Mutating a minibinder against pectate lyase

The target is pectate lyase from leotiomyceta, possibly a single domain of the enzyme.

Target sequence: MKTTTLAGLLALVPGALAYNAYTGGLPVPTSTKTNSKVIEVKAGQVFDSGWARYDRGTGACNNQVEGDADAVFLLRSGATLRNVIIGKKQAEGTSARIAITIKNDVAGQQTNIVGGGAYHVSDKVVQHNGWGKHRQHLQFYVEDYGKLYWSCGNCSKQCKRNVYIDDVNARNGGELAGINSNYGDTATIKNACYTTAHQWQMYTGCAGGCEPAKAGYWSG

Starting binder sequence: QEQRSNSMTISFTKDGDKQTFELYAVIKREKRAESLVEFLKRIFPNVVIEVKKTDDGYEIRARQA

This is the structural model for those sequences.
Amino acid sequence: MKTTTLAGLLALVPGALAYNAYTGGLPVPTSTKTNSKVIEVKAGQVFDSGWARYDRGTGACNNQVEGDADAVFLLRSGATLRNVIIGKKQAEGTSARIAITIKNDVAGQQTNIVGGGAYHVSDKVVQHNGWGKHRQHLQFYVEDYGKLYWSCGNCSKQCKRNVYIDDVNARNGGELAGINSNYGDTATIKNACYTTAHQWQMYTGCAGGCEPAKAGYWSG
Amino acid sequence: QEQRSNSMTISFTKDGDKQTFELYAVIKREKRAESLVEFLKRIFPNVVIEVKKTDDGYEIRARQA
């Protein structure tokens, strides 16, 4: 029996160990994919790309379509997005206005984003339009973004939304969590390393077509 | 300039017409803890704030019914 076979087997366990080695920085994508249509993660499904990078292609981010159809991914109730990177090459400018939309999720259910990253997202990395909980954890990296998480302040029907953000690295963005002070929202933020101006932004939300008013933020 | 969060939970509760605010935070640096307290007093004039120094930092509990 040759010891080379055992050593070779250990060297062929890539990916998971490499992911842990990338903590605190922009992950190197394993492949790139361009999709002209939003990718739906159906209720209760887990979508794990193994660190592939996704974008909508040239022209999708030119403000031609607003709403959840602009997102790269659409998460339904209880869906999990795992190890997905959202972005374009630097020379192509803005990767998306909205990276991930959560919609039609229901109270008592939780959507999850586990690992991954996003960059060059001009408005919202996660737009939460539904009624469930959201948890984002385990080595998420984001750079050049507007908001990491936004609880919809102007949806036609409003509800409380709960977000849990743990173990993220966020650089050159506006806010980690935007939440409404008047709908029973909660935000828990732990173990975040960020260079943004503030951790969270309070909004006074208003149903149906308004622009939610900013109601203050702690700059620390 | 790089910033780090220690731990913070911000909770708004709505039960009919009754709204409440609660915050729990553990802030390691004293000046940042003081900054949070000053902010809460400015935004929520009737807030009740408790600060406790522990081995893990400054525990801050705030509530406004």
């Amino acid at each position: 029996m040759k010891t080379t076979t055992l050593a070779g087997l250990l060297a062929l366990v890539p990916g998971a160990l490499a992911y842990n080695a990338y903590t605190g920085g922009l992950p190197v994508p394993t492949s790139t994919k361009t999709n002209s249509k939003v990718i739906e993660v159906k209720a209760g499904q887990v979508f794990d790309s193994g660190w592939a990078r996704y974008d909508r292609g040239t022209g999708a981010c030119n403000n031609q379509v607003e709403g959840d159809a602009d997102a790269v991914f659409l998460l339904r109730s209880g869906a999990t997005l795992r190890n997905v990177i959202i972005g374009k090459k630097q020379a192509e400018g803005t990767s998306a206005r909205i990276a991930i939309t959560i919609k039609n999720d229901v109270a008592g259910q939780q959507t999850n984003i586990v690992g991954g990253g996003a960059y060059h997202v001009s408005d919202k990395v996660v737009q939460h339009n539904g009624w469930g909980k959201h948890r984002q954890h385990l080595q998420f990296y984001v750079e050049d973004y507007g908001k990491l998480y936004w609880s919809c302040g102007n949806c036609s029907k409003q509800c409380k939304r709960n977000v849990y953000i743990d173990d993220v690295n966020a650089r050159n963005g506006g806010e980690l969590a935007g939440i409404n002070s008047n709908y029973g929202d909660t935000a828990t933020i732990k173990n975040a390393c960020y260079t943004t101006a503030h951790q969270w932004q309070m909004y006074t939300g208003c149903a149906g077509g308004c622009e939610p008013a900013k109601a203050g933020y702690w700059s620390g | 300039q790089e910033q780090r969060s220690n731990s913070m939970t911000i909770s708004f509760t709505k039960d009919g017409d009754k709204q409440t605010f609660e915050l729990y935070a553990v802030i390691k640096r004293e000046k940042r803890a003081e900054s949070l307290v000053e902010f809460l007093k400015r935004i929520f004039p009737n807030v009740v704030i408790e600060v406790k120094k522990t081995d893990d930092g400054y525990e801050i509990r705030a509530r406004q019914a």

All structures and binding effects described here come from computation, and none has been measured.

The first design carries M8K. In the starting binder, M8 sits in the first strand, makes a backbone hydrogen bond with target I189 and rests its side chain against target W200 and W218. The mutation is predicted to impair binding severely, and the model can no longer place the binder reliably. Lysine is about as long and flexible as methionine, but it ends in a charge that is costly to remove from water, which probably makes it a poor neighbor for these tryptophans. The starting sequence remains the working design.

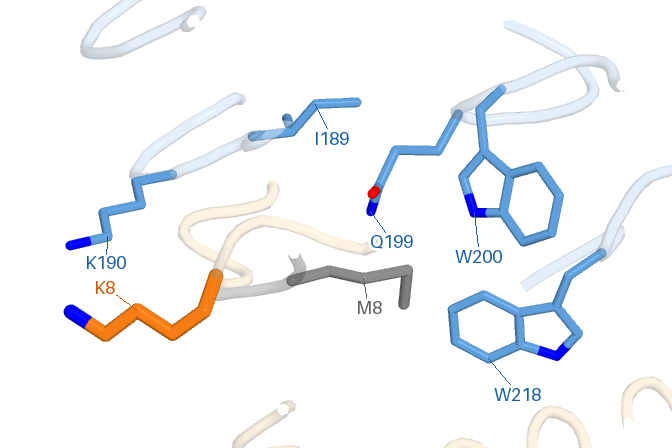
M8K laid onto the earlier pose near target I189, W200 and W218, with the old side chain gray, the new one orange and target residues blue. Here and below, any dashes link polar atoms that lie close in one sampled model; the text counts only contacts that most of the models share.

Next comes L36A, in the binder's first helix, where the leucine lies against target W218. Predicted binding is greatly impaired, with no trustworthy arrangement of the complex. Alanine suits a helix well, so the likelier problem is size: a methyl group cannot cover the tryptophan ring as leucine does. L36 stays.

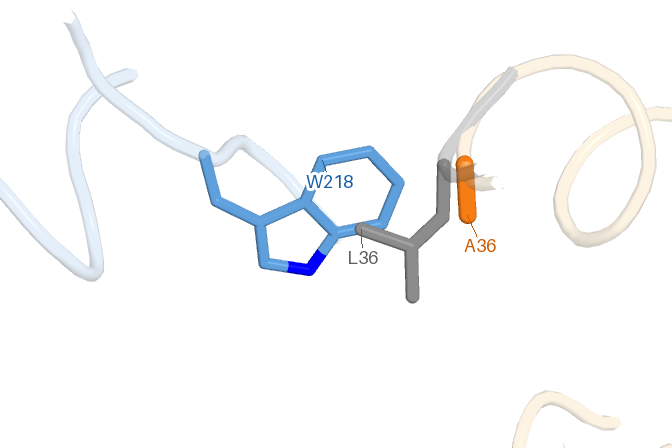
L36A beside target W218.

E2D+L36A combines that same truncation with a shorter acid in the loop at the binder's N-terminus, where E2 touches target C193 and T195. This pair is also predicted to impair binding heavily, and its position on the target is uncertain. L36A alone does as much, so we learn little about aspartate at position 2. Neither mutation is kept.

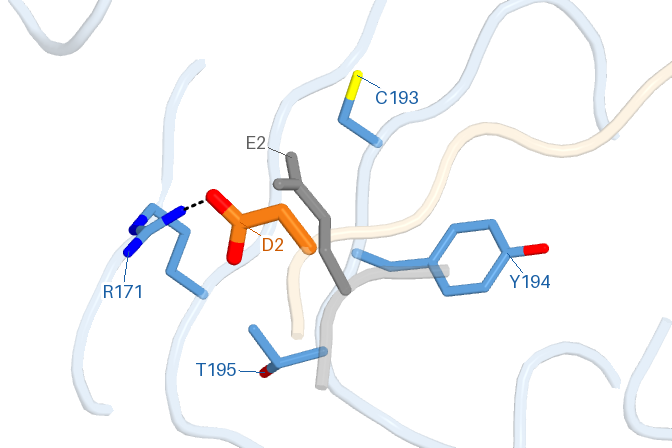
E2D with target R171, C193, Y194 and T195.

N6K changes a first-strand residue that only grazes target K190 and N191. The model predicts improved binding. K6 now makes a backbone hydrogen bond with N191, binder S5 gains one to the same residue, and binder R4 settles against target C193. Since the new bonds involve the backbone, the benefit probably comes from better pairing of the two strands. Lysine generally takes to an extended conformation more readily than asparagine, which may help. The N6K sequence becomes the working design.

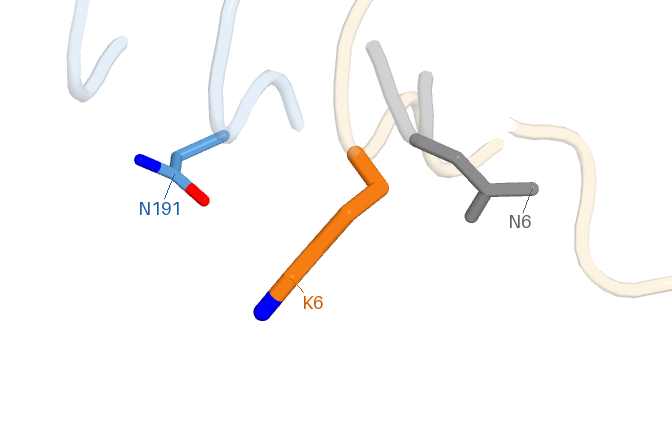
N6K next to target N191.

S7E+F12P alters two more positions along this strand. Binder S7 has only marginal contact with target I189 and K190, whereas F12 nestles among target I179, S181, G184 and M202 and makes a backbone hydrogen bond with D185. Binding is predicted to be sharply impaired, and no dependable complex emerges. Proline is the natural suspect, because it removes the aromatic ring, lacks a backbone NH and disrupts strands. The glutamate's share cannot be separated out, and both mutations are dropped.

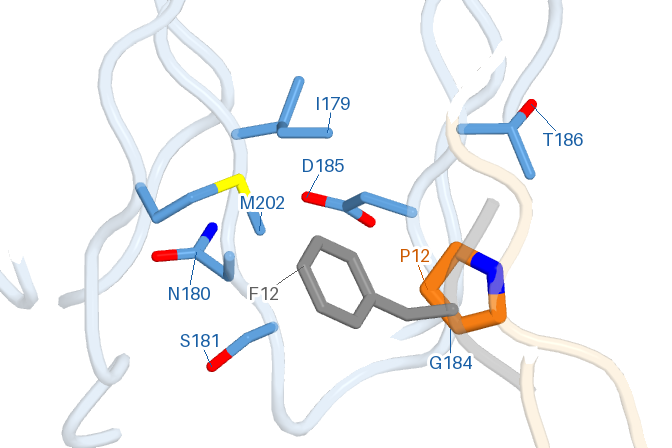
F12P among target I179, S181, G184, D185 and M202.

L23I swaps a leucine for its isomer in the binder's second strand, at a position that just brushes target W200. The prediction is a large impairment of binding. I23 holds no consistent contact with the target, while binder F39 picks up target M202. These small shifts do not explain so large a loss. Moving the branch closer to the backbone might disturb the binder's own core, but that is conjecture. The working design keeps L23.

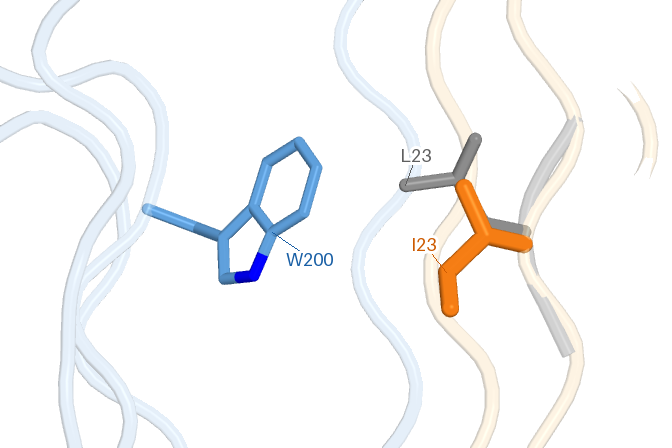
L23I near target W200.

In R4K+F39M, the binder's strand residue R4 starts out against target C193, and its helix residue F39 against target W200, Y217 and W218. Predicted binding is essentially unchanged. K4 preserves the C193 contact, while M39 retains only W218. Elsewhere, binder R32 comes to lie against target G220 and binder I43 against G216, which may offset the lost aromatic contacts. The pair is tolerated but is not carried forward.

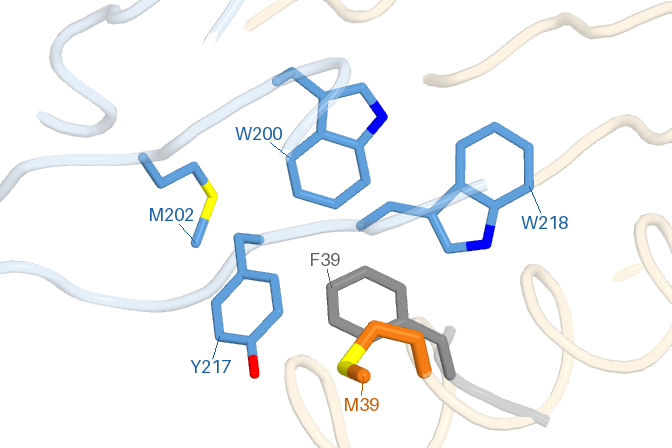
F39M with target W200, M202, Y217 and W218.

Now consider M8L+F12P. In the working design, M8 bonds to the backbone of target I189 and touches Q199, W200 and W218, while F12 occupies its site between target I179 and M202 and bonds to D185. Together the mutations are predicted to impair binding drastically, leaving the binding mode unresolved. Both designs containing F12P have fared this way, which strengthens the case against proline and leaves open whether leucine could serve at position 8. The working design is unchanged.

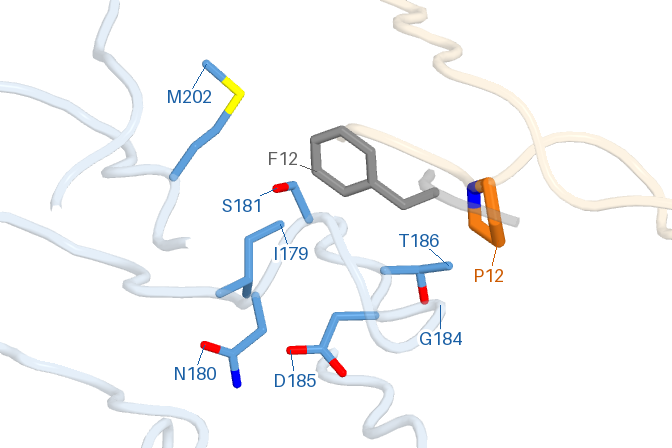
F12P laid onto the earlier pose, with target I179, S181, G184, D185 and M202.

K6E+I27M reverses the charge at binder K6, whose backbone bonds to target N191, and replaces I27, a second-strand residue in contact with target W218. This design is predicted to impair binding. E6 loses the hydrogen bond and only skims K190 and N191. M27 still reaches W218, but binder M8 loses target Q199. Looser strand pairing is a plausible cause, although the methionine may contribute. Notice that an acid placed near target K190 does not automatically form a salt bridge. Both mutations are discarded.

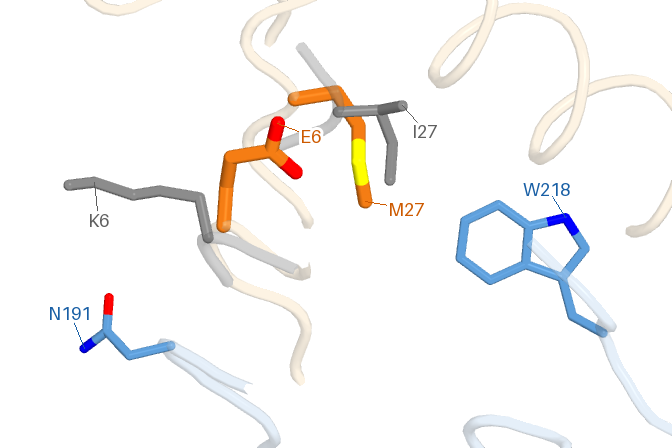
K6E and I27M with target N191 and W218.

S5A+F12L reduces two side chains in the binder's first strand. S5 makes backbone hydrogen bonds with target N191 and A192 and also bonds to Q199, and F12 contacts target I179, S181, G184, D185 and M202. A major impairment of binding is predicted, with no reliable placement of the binder. Alanine removes a hydroxyl and leucine removes a ring, and this design alone cannot tell us which loss matters. The pair is set aside.

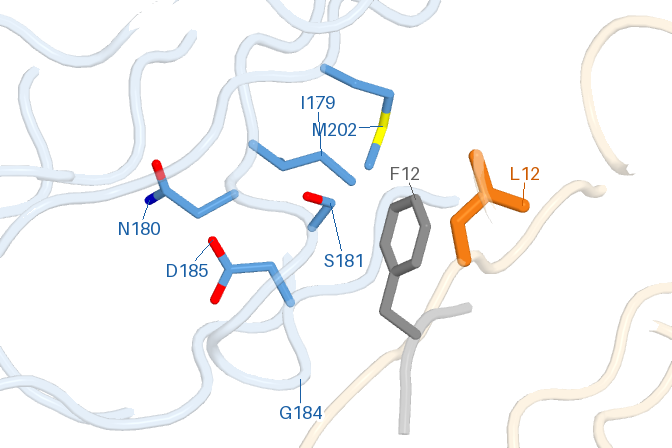
F12L with target I179, S181, G184, D185 and M202.

F12L on its own changes just the phenylalanine that lies against target I179, S181, G184 and M202. It is predicted to impair binding severely, again without a credible complex. F12L is therefore enough to account for the previous result, and S5A remains unjudged. Leucine is hydrophobic and, unlike proline, has a backbone NH, so the site seems to need the size and flat shape of the ring as well. F12 is retained.

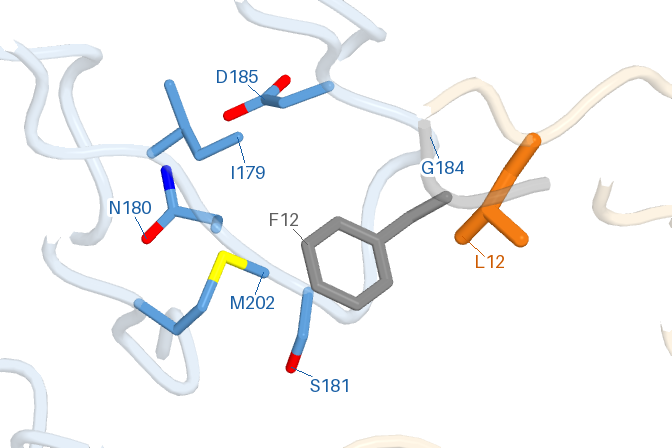
F12L alone, surrounded by target I179, N180, S181, G184, D185 and M202.

S5I+Q19T puts a beta-branched residue in each of the binder's first two strands. Beforehand, S5 hydrogen-bonds with target N191, A192 and Q199, and Q19 leans on target N182. The pair is predicted to improve binding. I5 keeps the backbone bonds and trades the Q199 hydrogen bond for close packing with I189, Y194 and Q199. T19 has only a faint contact with target S181, binder K14 gains target Y183, and M8 loses Q199. Isoleucine probably fills a hydrophobic space that serine leaves open, but both new residues favor strands and neither is tested alone. Both enter the working design.

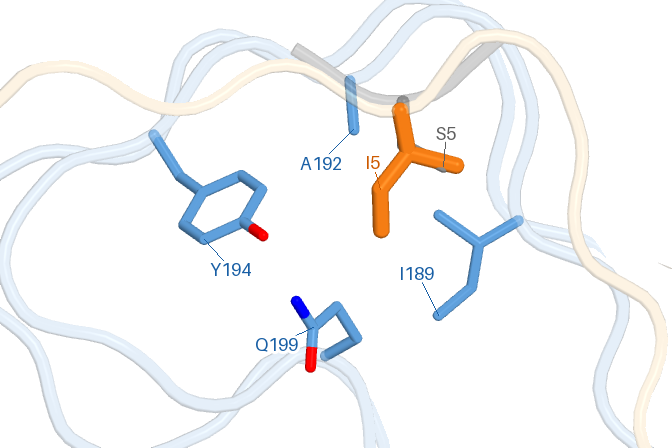
S5I with target I189, A192, Y194 and Q199.

I27L+R32Q changes two binder residues that touch target W218. R32, in the first helix, also hydrogen-bonds to target Y194 and to the backbone of G220. Here the prediction is for improved binding. L27 stays against W218, and Q32 preserves the arginine's contacts while also fitting against G220. Binder I5 now reaches W218, and binder F12 and F44 both reach W200. The interface appears to close more snugly around the tryptophans, although we cannot assign this to either mutation. A positive charge is evidently unnecessary for the hydrogen bonds at position 32. The working design takes both mutations.

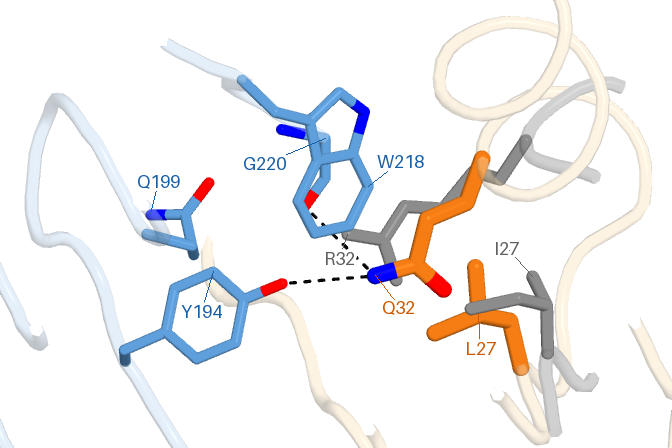
R32Q and I27L with target Y194, Q199, W218 and G220.

I5Y+S35M enlarges two binder side chains. I5 contacts target I189, Y194, Q199 and W218 and makes backbone bonds with N191 and A192, while helix residue S35 hydrogen-bonds to W218. The predicted effect is a strong impairment of binding. Y5 still lies against I189, A192, Y194 and Q199, but loses W218 and the backbone bonds. M35 touches W218 without a hydrogen bond. Binder F12 and F21 lose W200 and L27 loses W218, though T9 and S11 gain packing with target T188 and T186. The added bulk probably props the surfaces apart, and either mutation could be responsible. Neither is adopted.

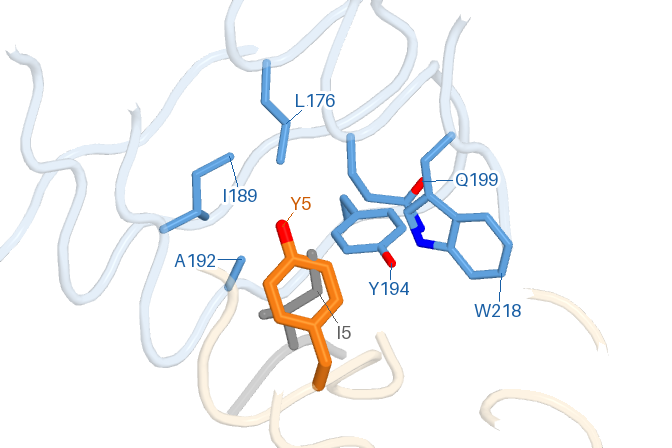
I5Y among target I189, A192, Y194, Q199 and W218.

T9R+L36N replaces the binder's T9, which hydrogen-bonds to target T188, and its L36, which lies against target W218. These mutations are predicted to impair binding. R9 makes only slight contact with A187 and T188, and N36 with Q199 and W218. Binder I5, M8 and L27 all lose W218, while M8 gains Q199 and I43 gains G216. As with L36A, removing the leucine plausibly weakens the hydrophobic cluster around W218, although the lost threonine bond may also count. T9 and L36 stay.

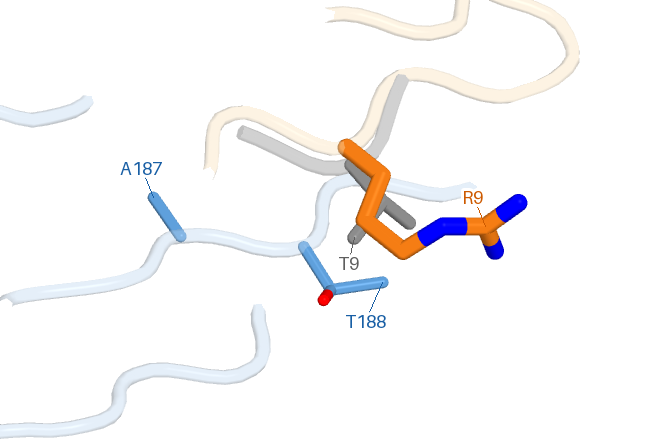
T9R beside target A187 and T188.

S7Y places an aromatic ring where the binder's serine scarcely meets target I189 and K190. Predicted binding stays about the same. Y7 lies against target T188 and K190, and binder T9 gains packing with T188. These contacts are with polar, probably exposed side chains, which may be why they add little. The mutation is not kept.

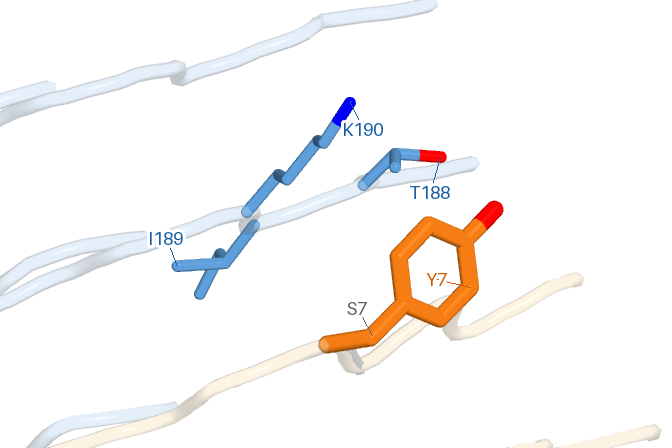
S7Y with target T188, I189 and K190.

The best design overall is thus the working design carrying S5I+N6K+Q19T+I27L+R32Q. It is predicted to bind far better than the starting sequence, and its modelled interface is well defined.

Final binder sequence: QEQRIKSMTISFTKDGDKTTFELYAVLKREKQAESLVEFLKRIFPNVVIEVKKTDDGYEIRARQA

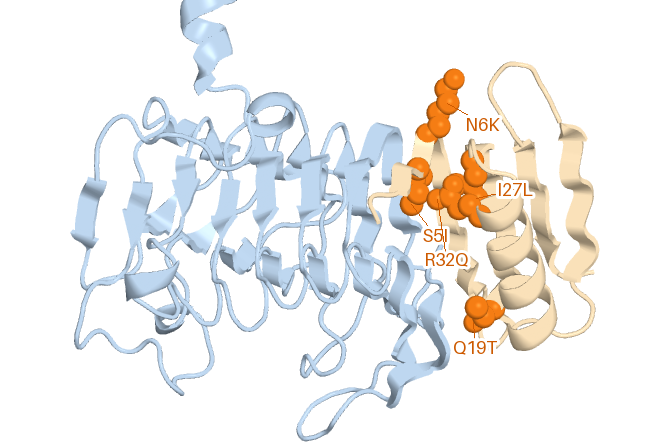
The final complex, with the target pale blue, the binder pale orange and side chains that differ from the start as orange spheres.

For this target, the predictions favor a binder strand that pairs with the backbone from D185 to Y194, through binder positions 3, 5, 6, 8, 10 and 12. Along that strand they favor phenylalanine at 12 against target I179 and M202, an uncharged hydrophobic residue such as methionine at 8, and lysine at 6. The best design also has a medium-sized hydrophobic residue, isoleucine, at 5 and a threonine at 9 bonding to target T188.

The predictions also favor close hydrophobic cover for target W200 and W218, supplied by binder I10, F21, L27, L36, F39, L40 and F44, with polar Q32 and S35 providing hydrogen bonds. Binder positions 4, 7 and 39 show some tolerance. The clearest changes to avoid are lysine at 8, leucine at 12, alanine at 36 and isoleucine at 23. On the weaker evidence of paired mutations, the predictions also disfavor proline at 12, glutamate at 6, arginine at 9, asparagine at 36 and extra bulk at 5 and 35.